Editing a nanobody against a Nocardia YbaB/EbfC protein

The target was a nucleoid-associated protein of the YbaB/EbfC family from Nocardia, and the sequence used may represent one domain of it. The site lay across a few strands, their connecting loops and one face of a neighbouring helix.

Target sequence: MVITGEPARTDEMLLEQVDTLLMAFGVRRERMRELLDDLDRLRVEAVSDDGLVRVVVDADGAVVRTEVGAAALTGPSEALGAAFTEAAREAAAAARGRCAELLALLGSHVPVAGAEAALR

Starting nanobody, 117 residues: QVQLQESGGGLVQPGGSLRLSCAASGSTFYIFRMGWYRQAPGKQRELVAAIKNNGTTKYADSVKGRFTISRDNAKNTVYLQMNSLKPEDTAVYYCTARDFLYPSDYWGQGTQVTVSS

The target's strands contributed Glu45, Ala46, Val47, Val53, Arg54, Glu67 and Val68. Its loops contributed Ser48, Asp49, Gly51, Leu52 and Gly69, and its helix Glu86, Glu90 and Ala94. Numbering runs sequentially along each chain and follows no antibody scheme. All structures and outcomes here came from computational prediction, and none was measured in an assay. A script chose the edits, all in the nanobody, and each variant was built on the running best and compared with it.

Variant 1 combined Asn54Lys in CDR2 with Arg98Gln in CDR3. Asn54 had hydrogen bonded to the target's Glu90 and Glu45 backbone while resting against Glu45 and Ala94, and Arg98 had hydrogen bonded to the backbone of the target's Asp49. The pair was expected to hurt binding, so the starting design remained the running best. The variant could not be placed on the target with confidence. Lysine may have been too long to replace asparagine's close hydrogen bonds, despite the acidic surroundings, but the two edits could not be judged separately.

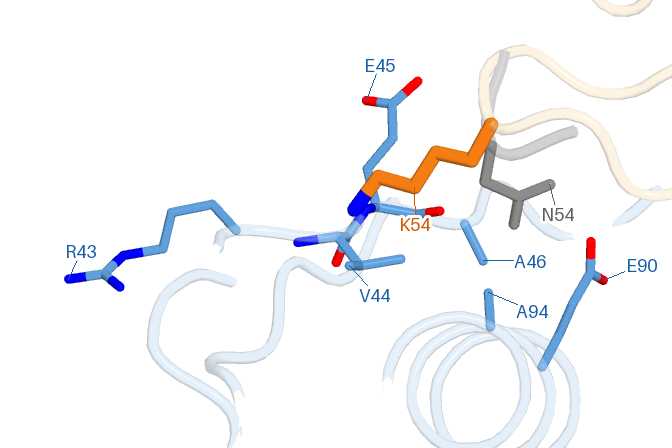
Asn54Lys laid onto the earlier pose, with the old side chain in gray, the new one in orange and target residues including Glu45, Glu90 and Ala94 in blue. The close-ups each come from a single predicted structure, whose polar contacts are dashed; a bond that most other predictions lack is treated as absent in the text.

Variant 2 paired Tyr30Asn in CDR1 with Arg98Asn. Tyr30 had made no consistent contact, while Arg98 held its bond to the target's Asp49 backbone. Together the edits were expected to help, and both entered the running best. Asn30 just grazed the target's Arg54, and Asn98 made no lasting contact. Elsewhere, the nanobody's Arg33 gained a hydrogen bond to the target's Asp49 backbone, and its Phe100 gained contact with the target's Val68. Arg33 may have taken over the role of Arg98, though neither edit could be credited alone.

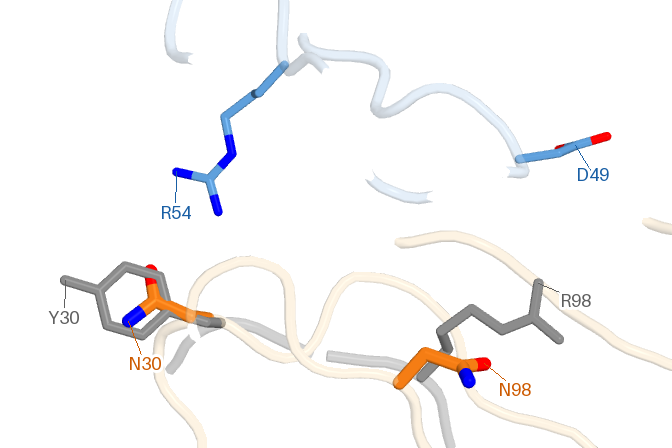
Tyr30Asn and Arg98Asn with the target's Asp49 and Arg54.

Variant 3 carried Phe32Arg in CDR1 and Asn54Tyr. Phe32 had lain against the target's Val47 and Gly51, and Asn54 had bonded to the target's Glu90 and Glu45 backbone. This combination was expected to hurt badly and was dropped. No reliable binding position emerged. A charged side chain against a nonpolar patch and a bulky ring in place of a small polar group were both plausible causes.

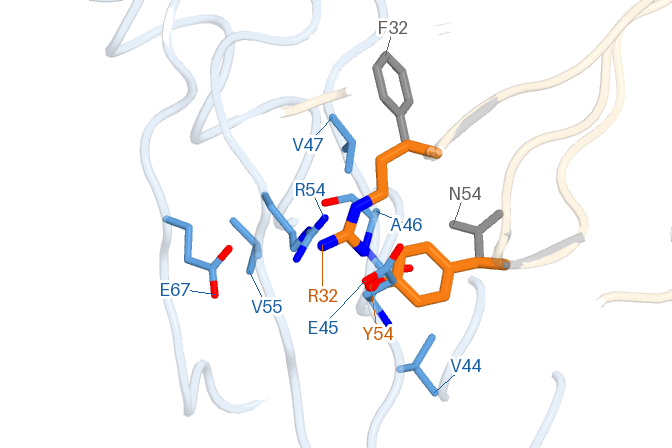
Phe32Arg and Asn54Tyr laid onto the earlier pose, near the target's Glu45, Ala46, Val47 and Arg54.

In variant 4 the only edit was Phe32Val, again replacing the ring that covered the target's Val47 and Gly51. It was expected to hurt severely, and the running best stood. The predicted complex was too uncertain to assign contacts. Valine is also hydrophobic, so that property alone seemed insufficient. Glycine has no side chain and leaves its backbone exposed, offering a surface that a flat ring can cover better than a short, branched group.

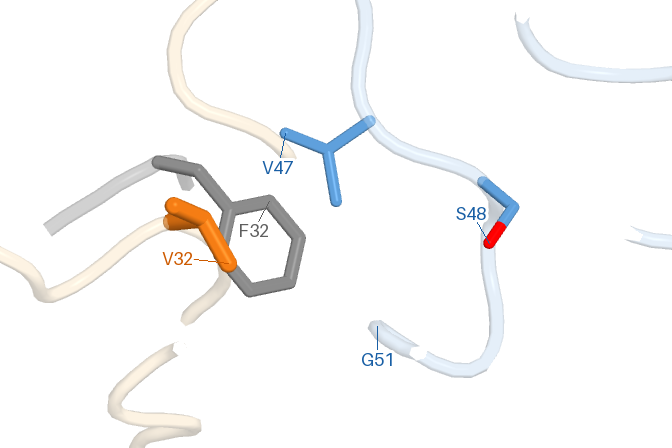
Phe32Val with the target's Val47, Ser48 and Gly51.

Variant 5 put Phe32Pro at the same contact with the target's Val47 and Gly51. Here the edit was expected to hurt a great deal, and Phe32 stayed. The nanobody had no dependable placement. Proline's small ring probably could not reach across the patch, and its constrained backbone may also have reshaped CDR1.

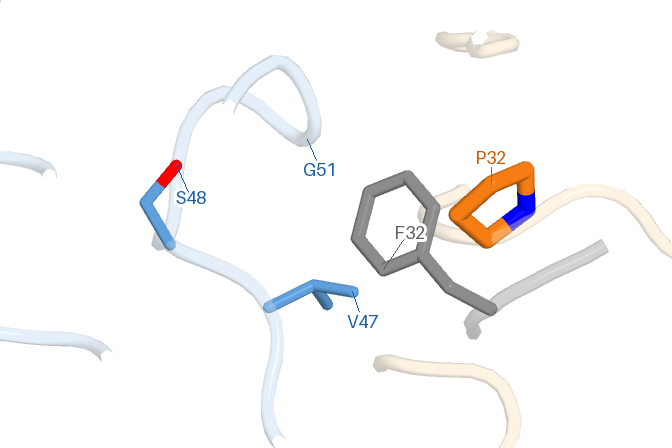
Phe32Pro beside the target's Val47, Ser48 and Gly51.

Variant 6 introduced Asn53Ser in CDR2. In the running best, Asn53 only brushed the target's Glu45, although it had hydrogen bonded to that residue in the starting design. Serine was expected to hurt and was not kept. The model gave no trustworthy arrangement of the two proteins. So light a contact did not explain the loss well, but asparagine may have offered a reach or a loop shape that serine lacked.

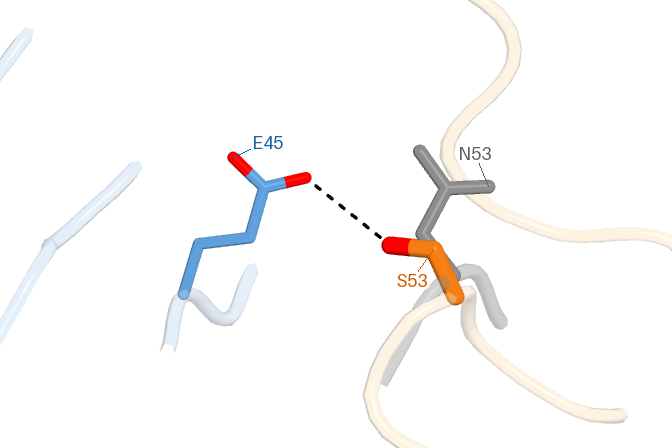
Asn53Ser next to the target's Glu45.

Variant 7 made the CDR3 edit Phe100Leu. Phe100 had spread over the target's Val47, Gly51, Val53, Arg54, Glu67, Val68 and Gly69. The replacement was expected to hurt greatly, leaving the running best unchanged. Its position on the target was unresolved. Leucine is nonpolar but smaller and not flat, and it probably could not fill a surface formed from valines, glycines and the hydrocarbon stems of charged side chains.

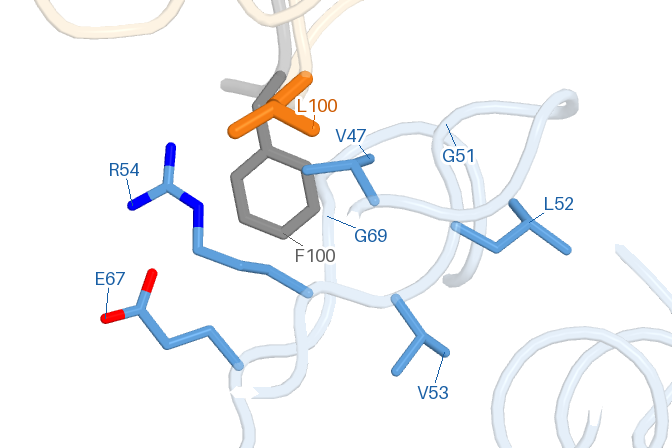
Phe100Leu laid onto the earlier pose, among the target's Val47, Gly51, Val53, Arg54 and Glu67.

Variant 8 changed CDR1 with Arg33Gln. Arg33 had engaged the target's Asp49 through both a backbone hydrogen bond and a salt bridge. Glutamine was expected to hurt substantially, so arginine was retained. No convincing complex was predicted. Glutamine can donate hydrogen bonds but is shorter and uncharged, which suggested that this acidic loop needed arginine's charge, its reach or both.

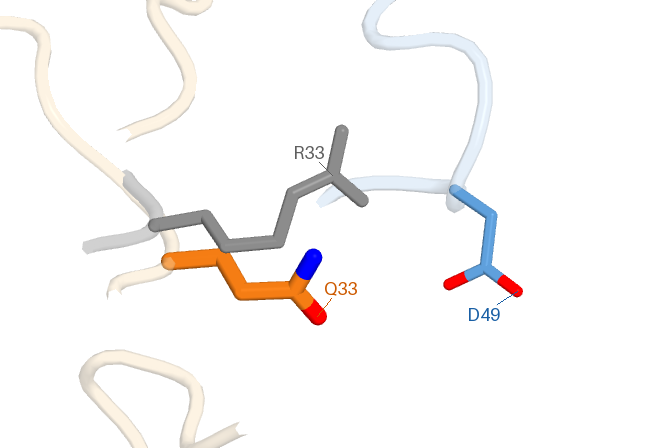
Arg33Gln with the target's Asp49.

Variant 9 carried Asn54Thr alone, replacing the residue that bonded to the target's Glu90 and Glu45 backbone. This edit was expected to help and became part of the running best. Thr54 kept a hydrogen bond to Glu90 and nestled against the target's Ala46, Glu90 and Ala94. The bond to the target's Glu45 backbone now came from the nanobody's Asn53. In addition, Asn30 gained a hydrogen bond to the target's Arg54, and Lys52 a salt bridge to the target's Glu86. Threonine probably suited this spot because it offers a hydroxyl to the glutamate and a methyl group to the alanines within a compact side chain.

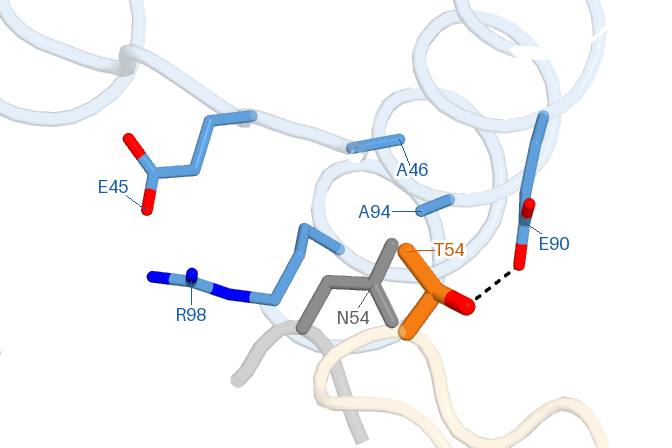
Asn54Thr with the target's Glu45, Ala46, Glu90 and Ala94.

Variant 10 introduced Asn53Pro, at a residue that now hydrogen bonded to the target's Glu45 backbone. Proline was expected to hurt heavily and was discarded. The prediction did not settle on a credible binding position. Proline has no hydrogen bond donor in its side chain or backbone, so it could not have supplied that bond, and it may have distorted the CDR2 turn as well.

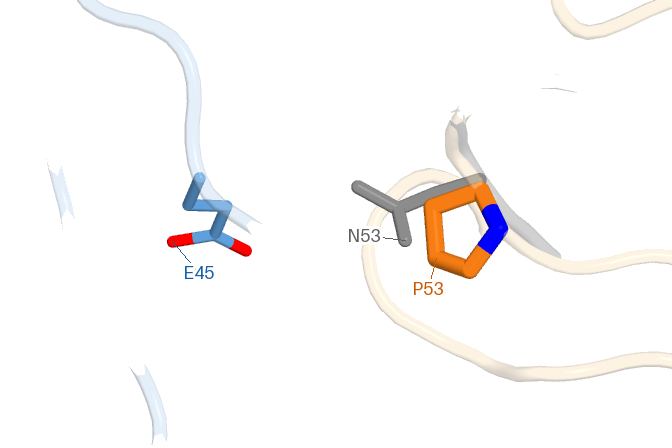
Asn53Pro laid onto the earlier pose, beside the target's Glu45.

Variant 11 joined Phe32Tyr with Lys52Asn in CDR2. Phe32 had rested on the target's Val47. Lys52 had hydrogen bonded to the Val47 backbone, formed salt bridges with the target's Asp49, Glu86 and Glu90, and lain along Glu90. The two edits were expected to hurt sharply, and neither was kept. New contacts could not be read with confidence. Removing a positive charge from that acidic cluster was a likely cause, but tyrosine's added hydroxyl may also have interfered, and neither edit was tested alone.

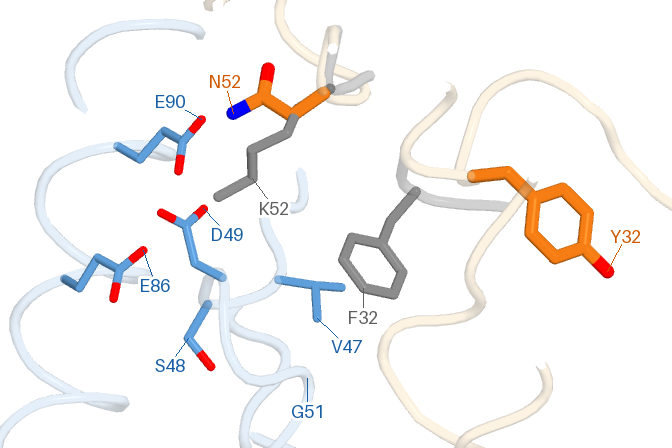
Phe32Tyr and Lys52Asn laid onto the earlier pose, with the target's Val47, Asp49, Gly51, Glu86 and Glu90.

Variant 12 combined Lys52His with Phe100Gly. Lys52 had tied together the target's acidic cluster and Val47 backbone, and Phe100 had covered the strand surface around the target's Val53. This variant was expected to hurt very considerably and was set aside. It lacked a reliable placement. Histidine is shorter than lysine and mostly neutral, while glycine removes the ring altogether, so either edit could have accounted for the result.

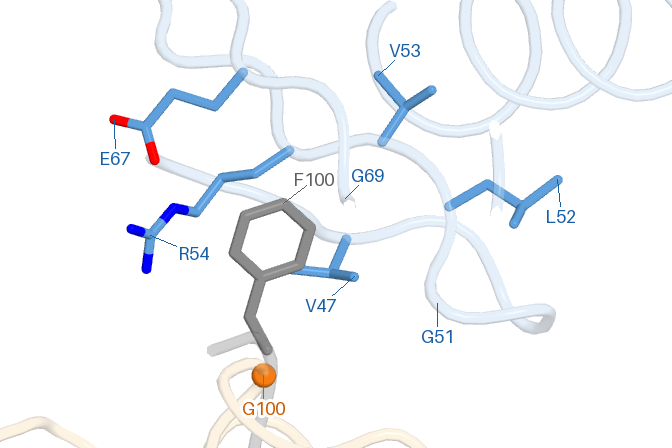
Phe100Gly laid onto the earlier pose, among the target's Val47, Gly51, Val53, Arg54 and Glu67.

Variant 13 repeated Phe100Leu, this time in the design containing Thr54. Phe100 still lay across the same surface, from the target's Val47 to Gly69. As before, the edit was expected to hurt greatly, and the running best held. The complex was again uncertain, suggesting that the improved CDR2 contacts could not compensate for losing the ring.

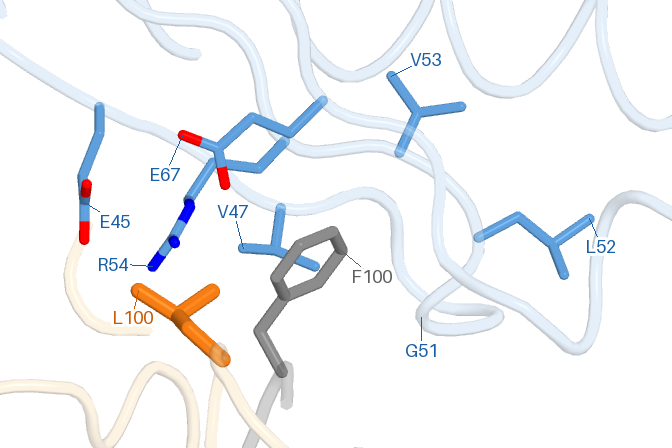
Phe100Leu laid onto the earlier pose, with the target's Glu45, Val47, Gly51, Val53, Arg54 and Glu67.

Variant 14 made two CDR2 edits, Thr54Lys and Thr56Asn. Both threonines had hydrogen bonded to the target's Glu90, and Thr54 had also fitted against that residue and the target's Ala46 and Ala94. The combination was expected to hurt badly, so both threonines stayed. No well-supported binding position remained. Long or bulky residues at nanobody position 54 had now accompanied a loss each time, consistent with limited room there, although each had come with a second edit.

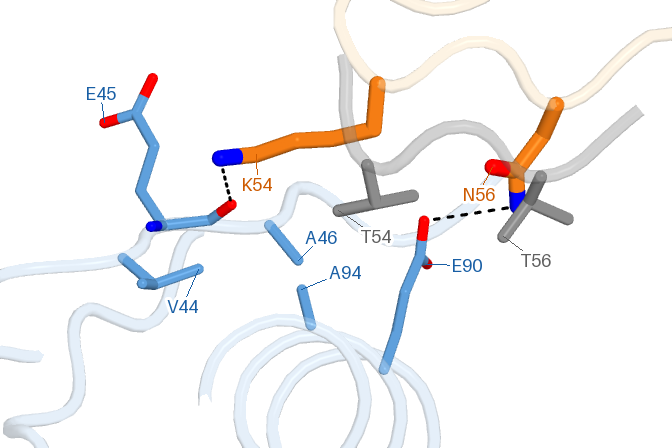
Thr54Lys and Thr56Asn near the target's Glu45, Ala46, Glu90 and Ala94.

Variant 15 carried Phe32Met, replacing the ring on the target's Val47. Methionine was expected to hurt severely and was not carried forward. The model could not place this variant dependably. Methionine is nonpolar and close to phenylalanine in size, but it is flexible. Taken with valine and proline, it suggested that the position depended on a rigid, flat shape.

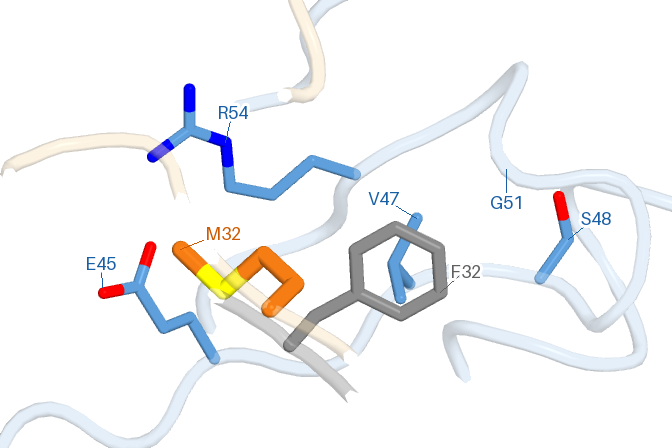
Phe32Met with the target's Val47, Ser48, Gly51 and Arg54.

Variant 16 paired Phe29Ile in CDR1 with Phe100Leu. Phe29 had no persistent contact with the target, whereas Phe100 had its broad contact across the strands. Together they were expected to hurt a great deal, and both phenylalanines were retained. The binding position was again unclear. Phe100Leu had produced a large loss by itself, so the result said little about Phe29Ile.

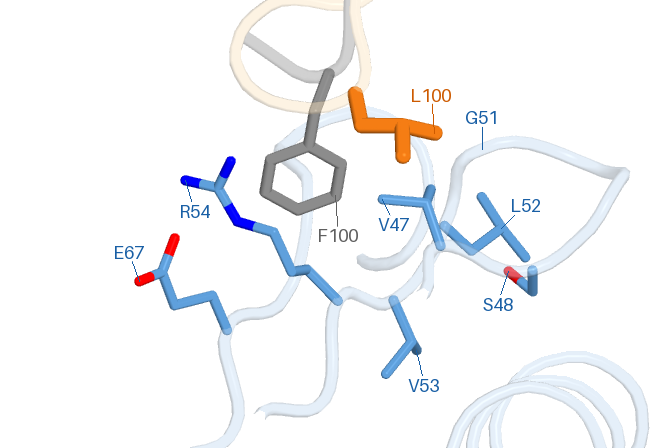
Phe100Leu laid onto the earlier pose, near the target's Val47, Ser48, Gly51, Val53, Arg54 and Glu67.

Variant 17 introduced Thr56Lys, where threonine had hydrogen bonded to the target's Glu90. Lysine was expected to help, and it joined the running best. Lys56 formed salt bridges with the target's Asp49 and Glu86 and lay against Glu90, while Phe100 gained contact with the target's Leu52. The likely benefit was a positive charge on a side chain long enough to reach into the acidic cluster, which neither threonine nor asparagine could provide.

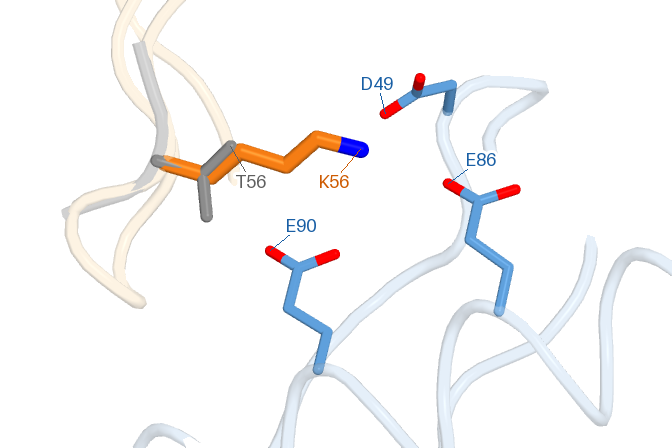
Thr56Lys with the target's Asp49, Glu86 and Glu90.

Variant 18 made the CDR3 edit Leu101Pro, at a residue that had only grazed the target's Arg54. The edit was expected to help and was carried forward. Pro101 made faint contact with the target's Gly51 and Gly69, too little to explain the gain. Proline may instead have stiffened the loop in a shape that presented the neighbouring Phe100 well.

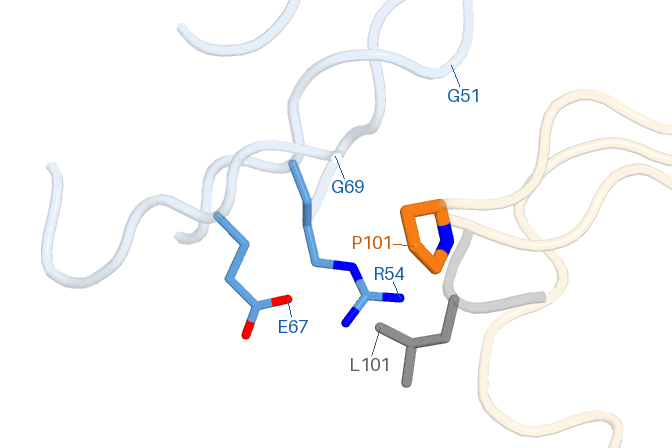
Leu101Pro with the target's Gly51, Arg54, Glu67 and Gly69.

Variant 19 carried Asn53Tyr, replacing the residue bonded to the target's Glu45 backbone. Tyrosine was expected to hurt, so the running best kept asparagine. Tyr53 leaned against Glu45 without the hydrogen bond, and the nanobody's Lys56 lost its salt bridge to the target's Asp49. The ring may have shifted CDR2. With serine and proline also disfavored, asparagine's particular length and amide group seemed the best match among those tried.

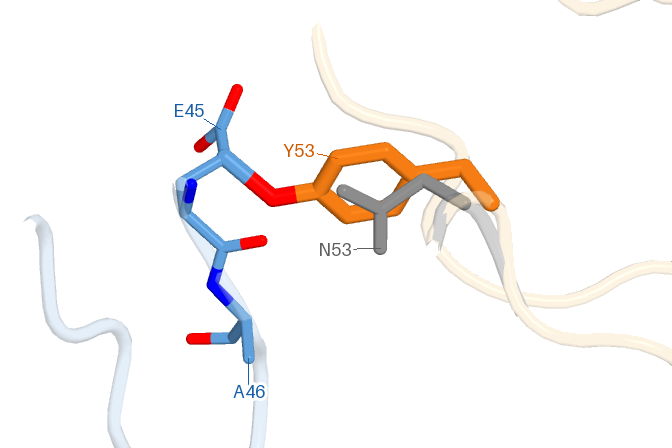
Asn53Tyr beside the target's Glu45 and Ala46.

The overall best was variant 18, carrying Tyr30Asn, Asn54Thr, Thr56Lys, Arg98Asn and Leu101Pro. It was predicted to be far better than the starting design, although confidence in its interface was only moderate. In its model, Lys56 retained the salt bridge to the target's Asp49 but not the one to Glu86.

Final sequence: QVQLQESGGGLVQPGGSLRLSCAASGSTFNIFRMGWYRQAPGKQRELVAAIKNTGKTKYADSVKGRFTISRDNAKNTVYLQMNSLKPEDTAVYYCTANDFPYPSDYWGQGTQVTVSS

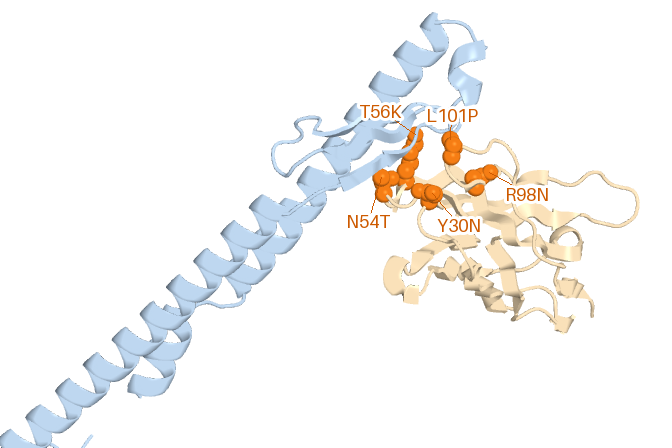
The whole final complex, with the target in pale blue, the nanobody in pale orange and the side chains that differ from the start as orange spheres.

The predictions favored a binder that met the target's nonpolar strand surface with flat aromatic rings: Phe32 on the target's Val47 and Gly51, and Phe100 across the patch around the target's Val53. They also favored long, positively charged side chains facing the acidic loop and helix, with Arg33 and Lys56 at the target's Asp49, and Lys52 among the target's Asp49, Glu86 and Glu90. Between these regions they preferred compact polar residues, namely Asn53 for the target's Glu45 backbone and Thr54 for the target's Glu90 and nearby alanines. At the edge, Asn30 bonded to the target's Arg54, though its own contribution was never isolated, and proline was favored at nanobody position 101.

The predictions argued against replacing either interface phenylalanine, even with another hydrophobic residue, against removing the charge of Arg33, and against serine, proline or tyrosine at nanobody position 53. Less firmly, because those edits came in pairs, they also disfavored replacing Lys52 or putting a long or bulky side chain at nanobody position 54.